Tuning a minibinder against a Halobacteriales RNA-binding protein

Let's begin with a leucine. It sits on a helix near the end of our target, an RNA-binding protein from unclassified Halobacteriales (or possibly one domain of it), and our 88-residue minibinder starts out gathered around it. Every structure and effect we will discuss is a model's prediction, plausible but untested by experiment.

The target sequence: MTDLPADHPSVRSVRTHLERFGPGLRLLAPAADGDAFETGTVVRVLLDGTVRHARAREATDGAPFFPGVYDTPDLARDPSSAADGATDRLATWADERDLTAGDPVLVDVLSVGERYGLRDSGESVTYRQRRERDDDLADIARTLDG

The starting binder: SMSPEERRREEERYLREIYVALSFGREGVENPENMKYVEFYDIVQGTLELMRKIPGNPAIKQVKRTLKSNILGYLEAKAELERRKAQQ

A model of the two together, with the target as the first chain:
């Protein structure tokens, strides 16, 4: 049993919306869903089956939001660290789906504070259940002989 | 599509991003109590993705060595932290 459909009873789906945020978009959740998010740490965000990264933040009223979605954890912590500016994969993902500010996005909470999936409201998604670590760190170190 | 000069600049940018990622990984080695395993794992994966952007770059050999050192160091530091917790 390695697959987890987004409509499985164990998957909590939070109804969020896109909102303009500086030159890009943010994904804003209702304040009432604050317990589904852990702010201040970098989490995994799945976009079209690809692992990206975001650091959840808190709006003035306590509502959690993702200010953007990036390729690496360090870019999610500080997007300005990239010399050419970091690419915001949330904006790219939304544009590919013709989503704009005000449009809803479902956030599937796969593991609070660790792993989330994004889909539009009409999209059916099945998540592969992540093994405890897709590649063991020790295995990765062994492949770096050189 | 990209000129040789533009490619060189792009590779320099990726390399700078790699060095930033390596420094975050080093932070996990030095302060394992402040970095979850999954967070460190994701830093490592991001570094590997960046390396794939510049596969022929002469710095890649040293980057691999540093990344391996960070991984092994983090695993040792984390194991030591867990041993100390078990003794409490």
């Amino acid at each position: 049993m390695t697959d987890l459909p987004a409509d499985h009873p164990s998957v909590r789906s939070v109804r969020t919306h896109l909102e303009r945020f500086g030159p890009g978009l943010r994904l804003l959740a209702p304040a009432a869903d604050g317990d589904a998010f852990e702010t201040g740490t970098v989490v995994r965000v799945l976009l079209d089956g690809t692992v990206r990264h975001a650091r959840a933040r808190e709006a003035t009223d306590g509502a959690p939001f993702f200010p953007g979605v990036y390729d690496t954890p360090d870019l999610a912590r500080d997007p300005s660290s990239a010399a050419d500016g970091a690419t915001d994969r949330l904006a790219t993902w939304a544009d590919e789906r013709d989503l704009t500010a005000g449009d809803p996005v479902l956030v599937d909470v796969l593991s609070v504070g660790e792993r989330y999936g994004l889909r539009d409201s009409g999209e059916s998604v099945t998540y592969r259940q992540r093994r405890e670590r897709d590649d063991d760190l020790a295995d990765i170190a062994r492949t770096l002989d050189g | 599509s990209m000129s040789p000069e533009e490619r060189r600049r792009e590779e320099e940018r990726y390399l700078r991003e790699i060095y930033v990622a390596l420094s975050f990984g080093r932070e996990g080695v030095e302060n394992p109590e402040n970095m979850k395993y999954v967070e460190f794992y994701d830093i490592v994966q991001g570094t590997l993705e960046l390396m794939r952007k510049i596969p022929g770059n002469p710095a890649i050999k040293q980057v691999k060595r540093t990344l391996k050192s960070n991984i092994l160091g983090y695993l040792e530091a984390k194991a030591e932290l867990e041993r100390r917790k078990a003794q409490q």

That leucine is the target's L137. Around it lie Y37, F40, Y41 and V44 from the binder's second helix, and I71 and L75 from its third. The third helix continues along target A141 and L144, while binder D42 forms a salt bridge with target R44. Each variant is made from, and compared with, the best design so far, which we call the current lead.

Variant 1. In silico, the V38Y variant's affinity is on par with the current lead. The valine, in the binder's second helix, rests against target E114. Tyrosine keeps that contact, hydrogen-bonds to the E114 backbone and reaches target R44. The binder also repositions, and the additions bring no net gain.

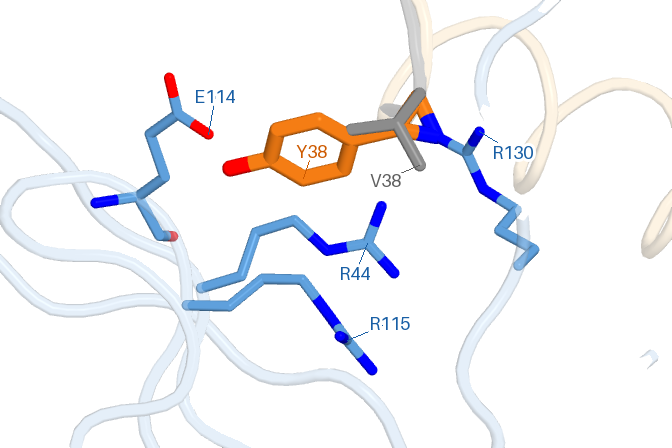
V38Y near target R44 and E114, with the old binder laid onto the new pose, the old side chain in gray, the new one in orange and target residues in blue. Each close-up shows one of several predicted models, with close polar atoms joined by dashes; the discussion ignores those that don't recur across predictions.

Variant 2. Applied together, F24M and L67H are predicted to be detrimental to binding. F24, in the first helix, has no lasting contact with the target, while L67, in the third, lies against target L144. The variant cannot be placed reliably. A polar histidine may suit that leucine neighbor poorly, but either mutation could be responsible.

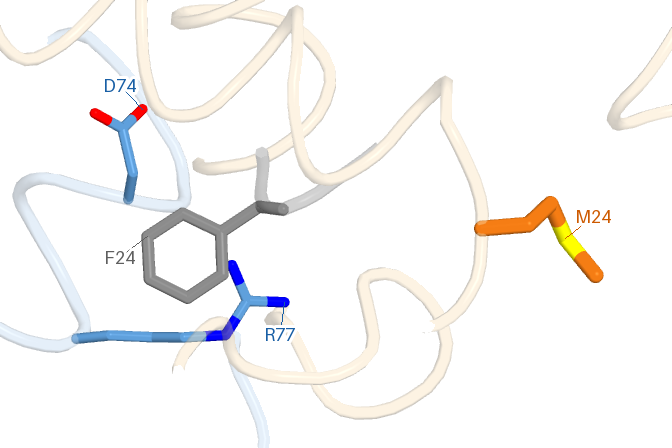
F24M laid onto the earlier design's pose, near target D74 and R77.

Variant 3. For R13Y, the predicted effect on binding is neutral. Neither side chain at this first-helix position holds on to the target. The binder settles differently, bringing its Y37, V38 and D42 against target R130, R44 and V51 respectively, without any overall advantage.

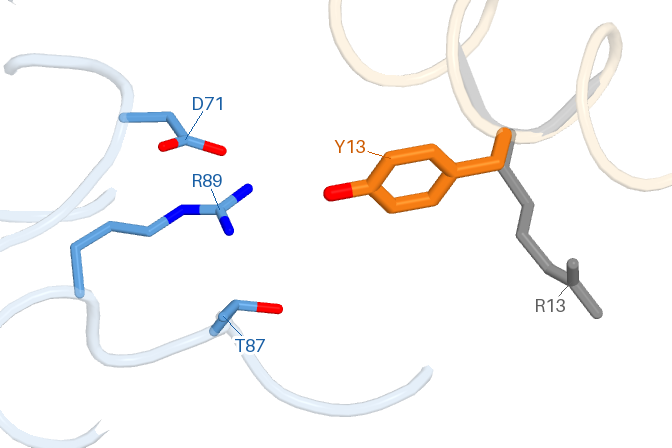
R13Y near target D71, T87 and R89, with the old binder laid onto the new pose.

Variant 4. With D42L and L75F, computed affinity declines relative to the current lead. Binder D42 pairs with target R44, and binder L75 nestles against target L137 and A138. Leucine cannot make the salt bridge, and phenylalanine may crowd the helix, but with no dependable pose for the variant we cannot separate these explanations.

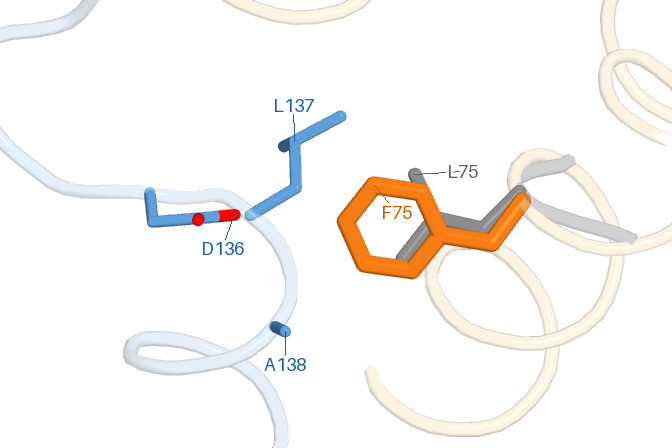
L75F laid onto the earlier design's pose, near target D136, L137 and A138.

Variant 5. Applied to this binder, Q45Y is predicted to be neutral for binding. The glutamine, in the second helix, only grazes target I140. Tyrosine lies against both I140 and target P73, reasonable partners for a ring, yet the binder moves and comes out no further ahead.

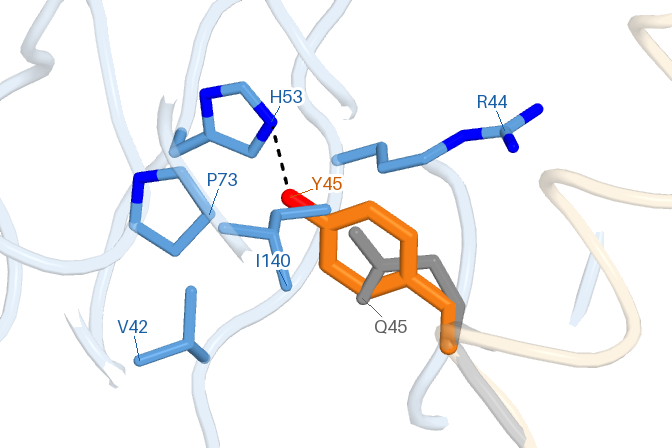
Q45Y near target P73 and I140, with the old binder laid onto the new pose.

Variant 6. For G46Y, the predicted effect on binding is strongly favorable. Glycine offers the target nothing from this spot in the second helix. Tyrosine reaches a target loop, resting against D71 and T72 and hydrogen-bonding to D71. As the binder adjusts, its E39 meets target P73 and its D42 hydrogen-bonds to target H53. The ring seems to supply an additional anchor, and this variant becomes the current lead.

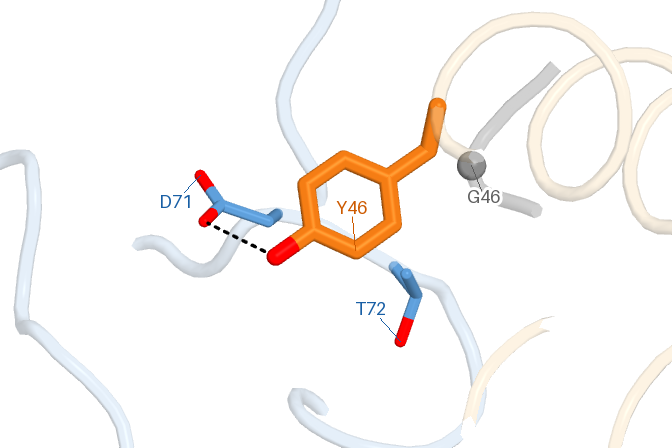
G46Y beside target D71 and T72.

Variant 7. We return to V38Y, now with Y46 in place, and modelled affinity falls far below the current lead. Valine here just brushes target R44. Tyrosine presses against it, but without the hydrogen bond to target E114 seen before. Perhaps the adjusted pose accommodates the ring less well. A mutation's effect can depend on the design that receives it.

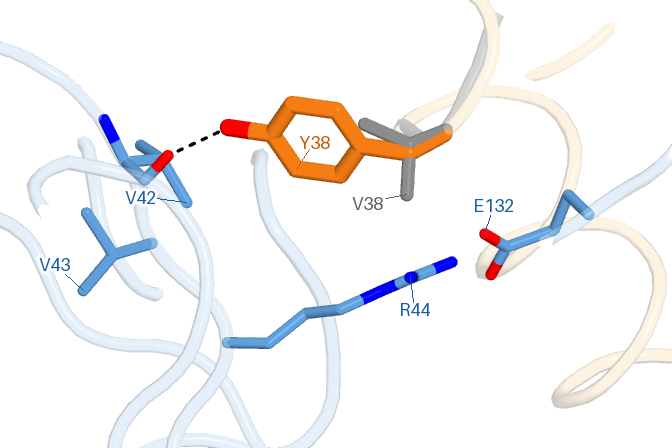
V38Y near target V42, R44 and E132.

Variant 8. Together, Y41F and L72F are predicted to be very detrimental to binding. At binder position 41, phenylalanine keeps target L137 and adds E132, D136 and I140. At 72, it keeps target A141. However, binder K68 loses its packing with target A141 and L144, and binder L75 loses A138. The larger residue at 72 might lever the third helix away, though the missing hydroxyl at 41 could also matter.

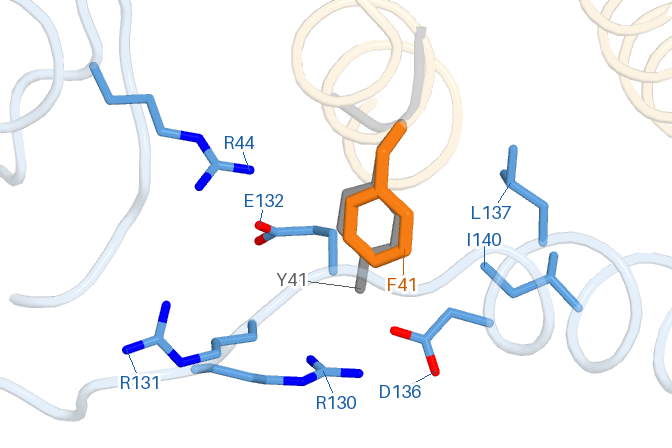
Y41F among target E132, D136, L137 and I140.

Variant 9. For E49K, the expected effect on binding is unfavorable. The binder's glutamate sits at the edge of contact with R52, on a target strand. Lysine gains a hydrogen bond to target T50 but brings a positive charge close to that arginine, and the repulsion probably outweighs the bond.

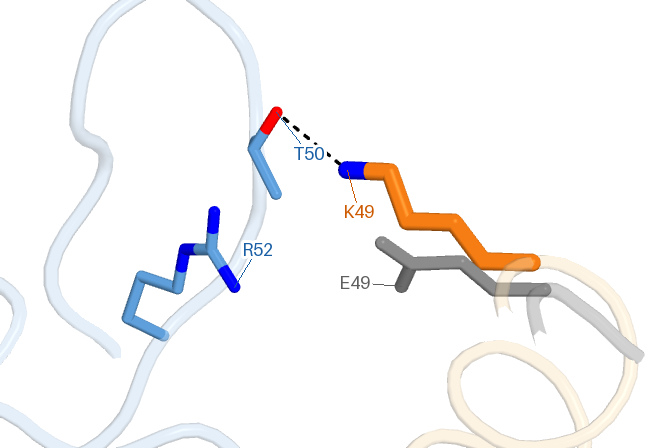
E49K beside target T50 and R52.

Variant 10. In silico, affinity declines with K68D and Y74L. Binder K68 stretches along target A141 and L144 and forms a salt bridge with D145. The short aspartate gives all this up and sets acid against acid. At binder position 74, both side chains merely skim target L137. The charge reversal is the likelier cause, although it is not tested alone.

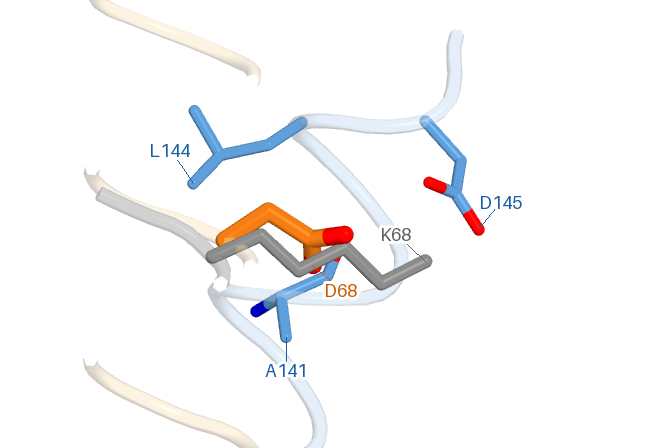
K68D near target A141, L144 and D145.

Variant 11. Applied as a pair, Q45D and Y74W are predicted to harm binding greatly. Aspartate loses the glutamine's faint contact with target I140, while tryptophan makes fuller contact with target L137 than tyrosine does. Binder E27 also approaches the like-charged target D74. An acid near a nonpolar surface could be costly, but these contacts do not single out either mutation.

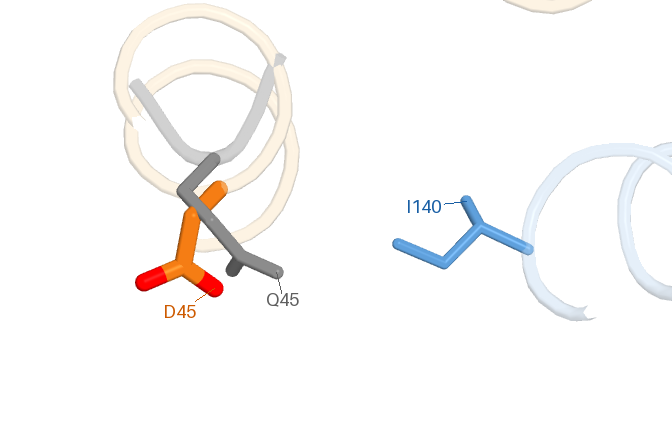
Q45D near target I140.

Variant 12. For Y46W, the computed effect on binding is strongly unfavorable. Tryptophan still lies against target D71 and T72, but the hydrogen bond to D71 disappears, and binder E39 leaves target P73. Aromatic bulk alone is apparently not enough, which suggests that tyrosine's shape and hydroxyl matter.

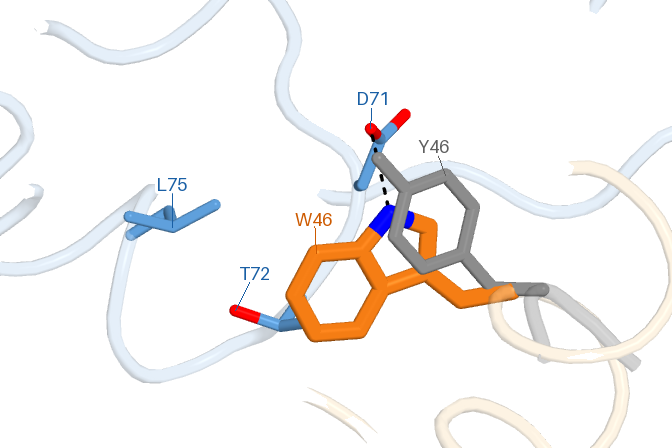
Y46W near target D71, T72 and L75.

Variant 13. The Y37P variant's modelled affinity drops far below the current lead. The binder's tyrosine covers target D134 and L137 and hydrogen-bonds to the D134 backbone. Proline manages only a glancing touch on target R133, and may also distort the second helix. Binder L75 and K78 pick up target D134, the latter through a salt bridge, but this evidently does not compensate.

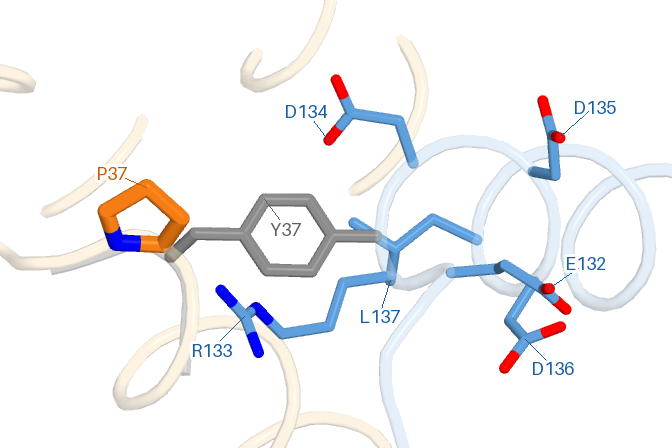
Y37P near target R133, D134 and L137.

Variant 14. Applied together, G25A and V63I are predicted to be beneficial for binding. Neither position, in the first and third helices respectively, engages the target before or after. Elsewhere, binder Y74 settles against target L137, and binder E27 nears target D74 despite their like charges. Alanine favors helices more than glycine does, and isoleucine may fill out the binder's own packing, so the benefit could be indirect. We cannot divide the credit, and both mutations enter the current lead.

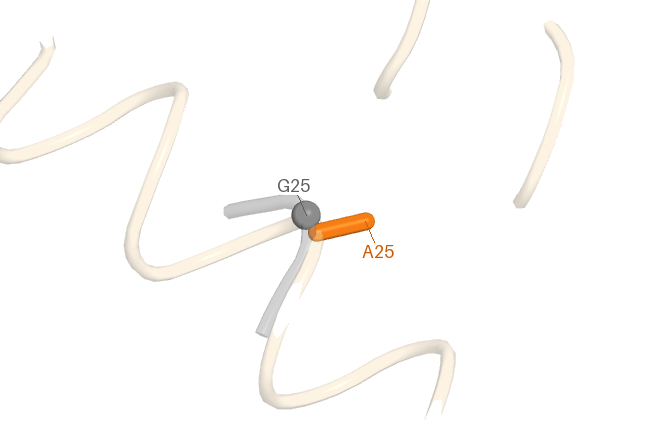
G25A, with no target residue close enough to be drawn.

Variant 15. For Y46D, the predicted effect on binding is strongly unfavorable. The tyrosine's hold on target D71 and T72 is gone, and aspartate only grazes target R44. The binder moves, its R16 losing a salt bridge with target D84 and its F24 leaving target D74 and L75. A short acid seems a poor partner for a loop that already carries one.

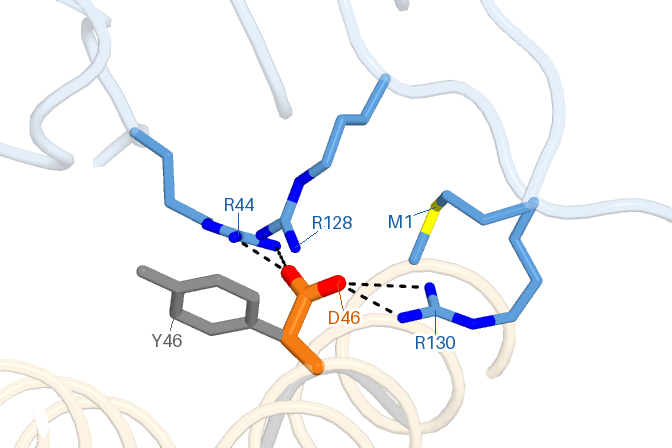
Y46D near target R44 and R130, with the old binder laid onto the new pose.

Variant 16. In silico, the R65Y variant's affinity matches the current lead. This third-helix position stays out of steady contact with the target in both forms. Binder Y41 gains a hydrogen bond to target R130, but the design is no better for it, and we keep the arginine.

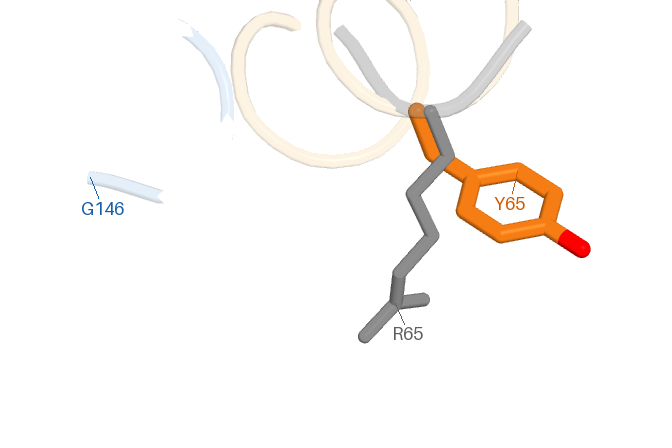
R65Y near target G146.

Variant 17. Applied to this binder, E39H is predicted to be very detrimental to binding. The glutamate rests against target P73 and forms a salt bridge with R77. Histidine keeps P73 and adds target V42, but loses the bridge, while binder F24 slips off target T72 and L75. The negative charge probably helps secure this side of the interface.

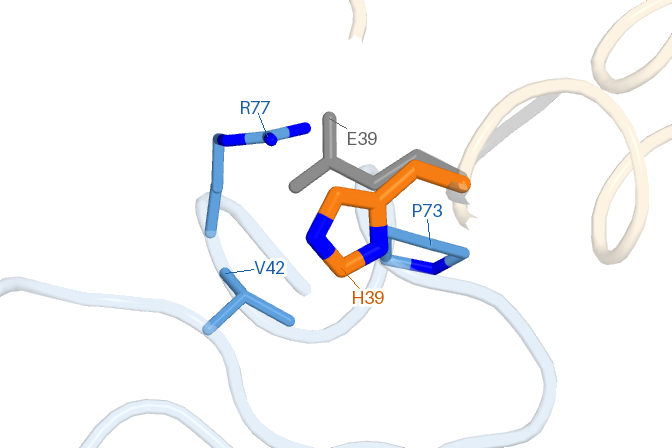
E39H near target V42, P73 and R77.

Variant 18. For T47V, the expected effect on binding is favorable. Neither residue makes sustained contact with the target, so contacts do not explain the gain. Valine replaces threonine's hydroxyl with a methyl group, which might improve the binder's internal packing next to Y46. This variant becomes the current lead.

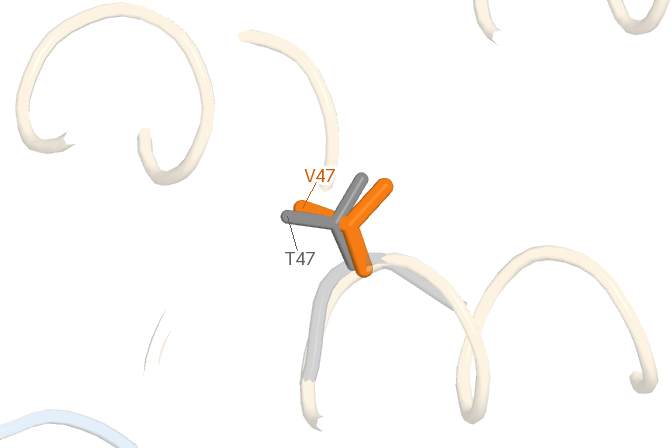
T47V, with no target residue near enough to be drawn.

Variant 19. With V38T, computed affinity is on par with the current lead. Valine and threonine are similar in size, and both only skim target R44 and E132. The position appears indifferent to a little polarity on a small side chain, and valine stays.

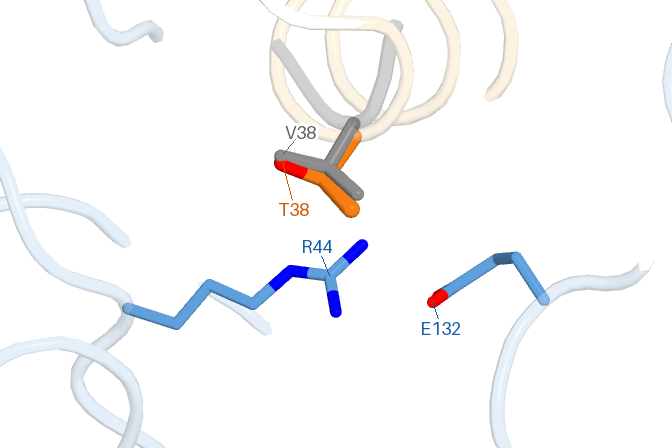
V38T near target R44 and E132.

The best design overall is variant 18, carrying G25A, G46Y, T47V and V63I. It is predicted to bind far better than the starting design, and its interface is modelled with confidence.

Its sequence: SMSPEERRREEERYLREIYVALSFAREGVENPENMKYVEFYDIVQYVLELMRKIPGNPAIKQIKRTLKSNILGYLEAKAELERRKAQQ

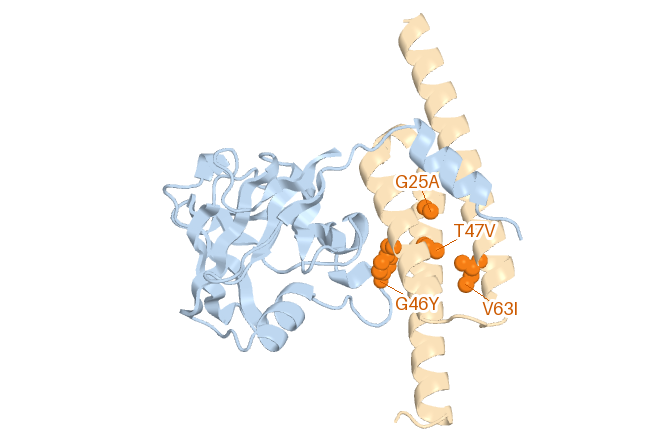
The final complex, with the target in pale blue, the binder in pale orange and the side chains that differ from the start as orange spheres.

So what does this target want? The predictions favor a nonpolar cover over its L137, I140, A141 and L144. The binder supplies this with aromatic residues at 37, 40, 41 and 74, aliphatic ones at 44, 67, 71, 72 and 75, and the long side chain of K68. Several of these are never varied alone, but Y37, which also hydrogen-bonds to the target's backbone, clearly outperforms proline.

They also favor tyrosine at binder position 46, over glycine, tryptophan or aspartate, to engage target D71 and T72, with binder F24 resting nearby on target T72, D74 and L75. Charges pair up around these anchors: binder E39, D42 and E49 face target R77, R44 and R52 respectively, and binder R16 faces target D84. Away from the contact surface, the models prefer V47 and the combination of A25 and I63, possibly because they steady the fold.

Finally, the predictions argue against removing or reversing the acids at binder positions 39 and 49, against a large ring at 38 once Y46 is present, and, less certainly, against an acid at 68 or extra bulk at 72 and 75. Added contacts often bring no predicted gain here, so the favored designs are those that keep the nonpolar cover, the tyrosine anchor and the charge pairs seated together.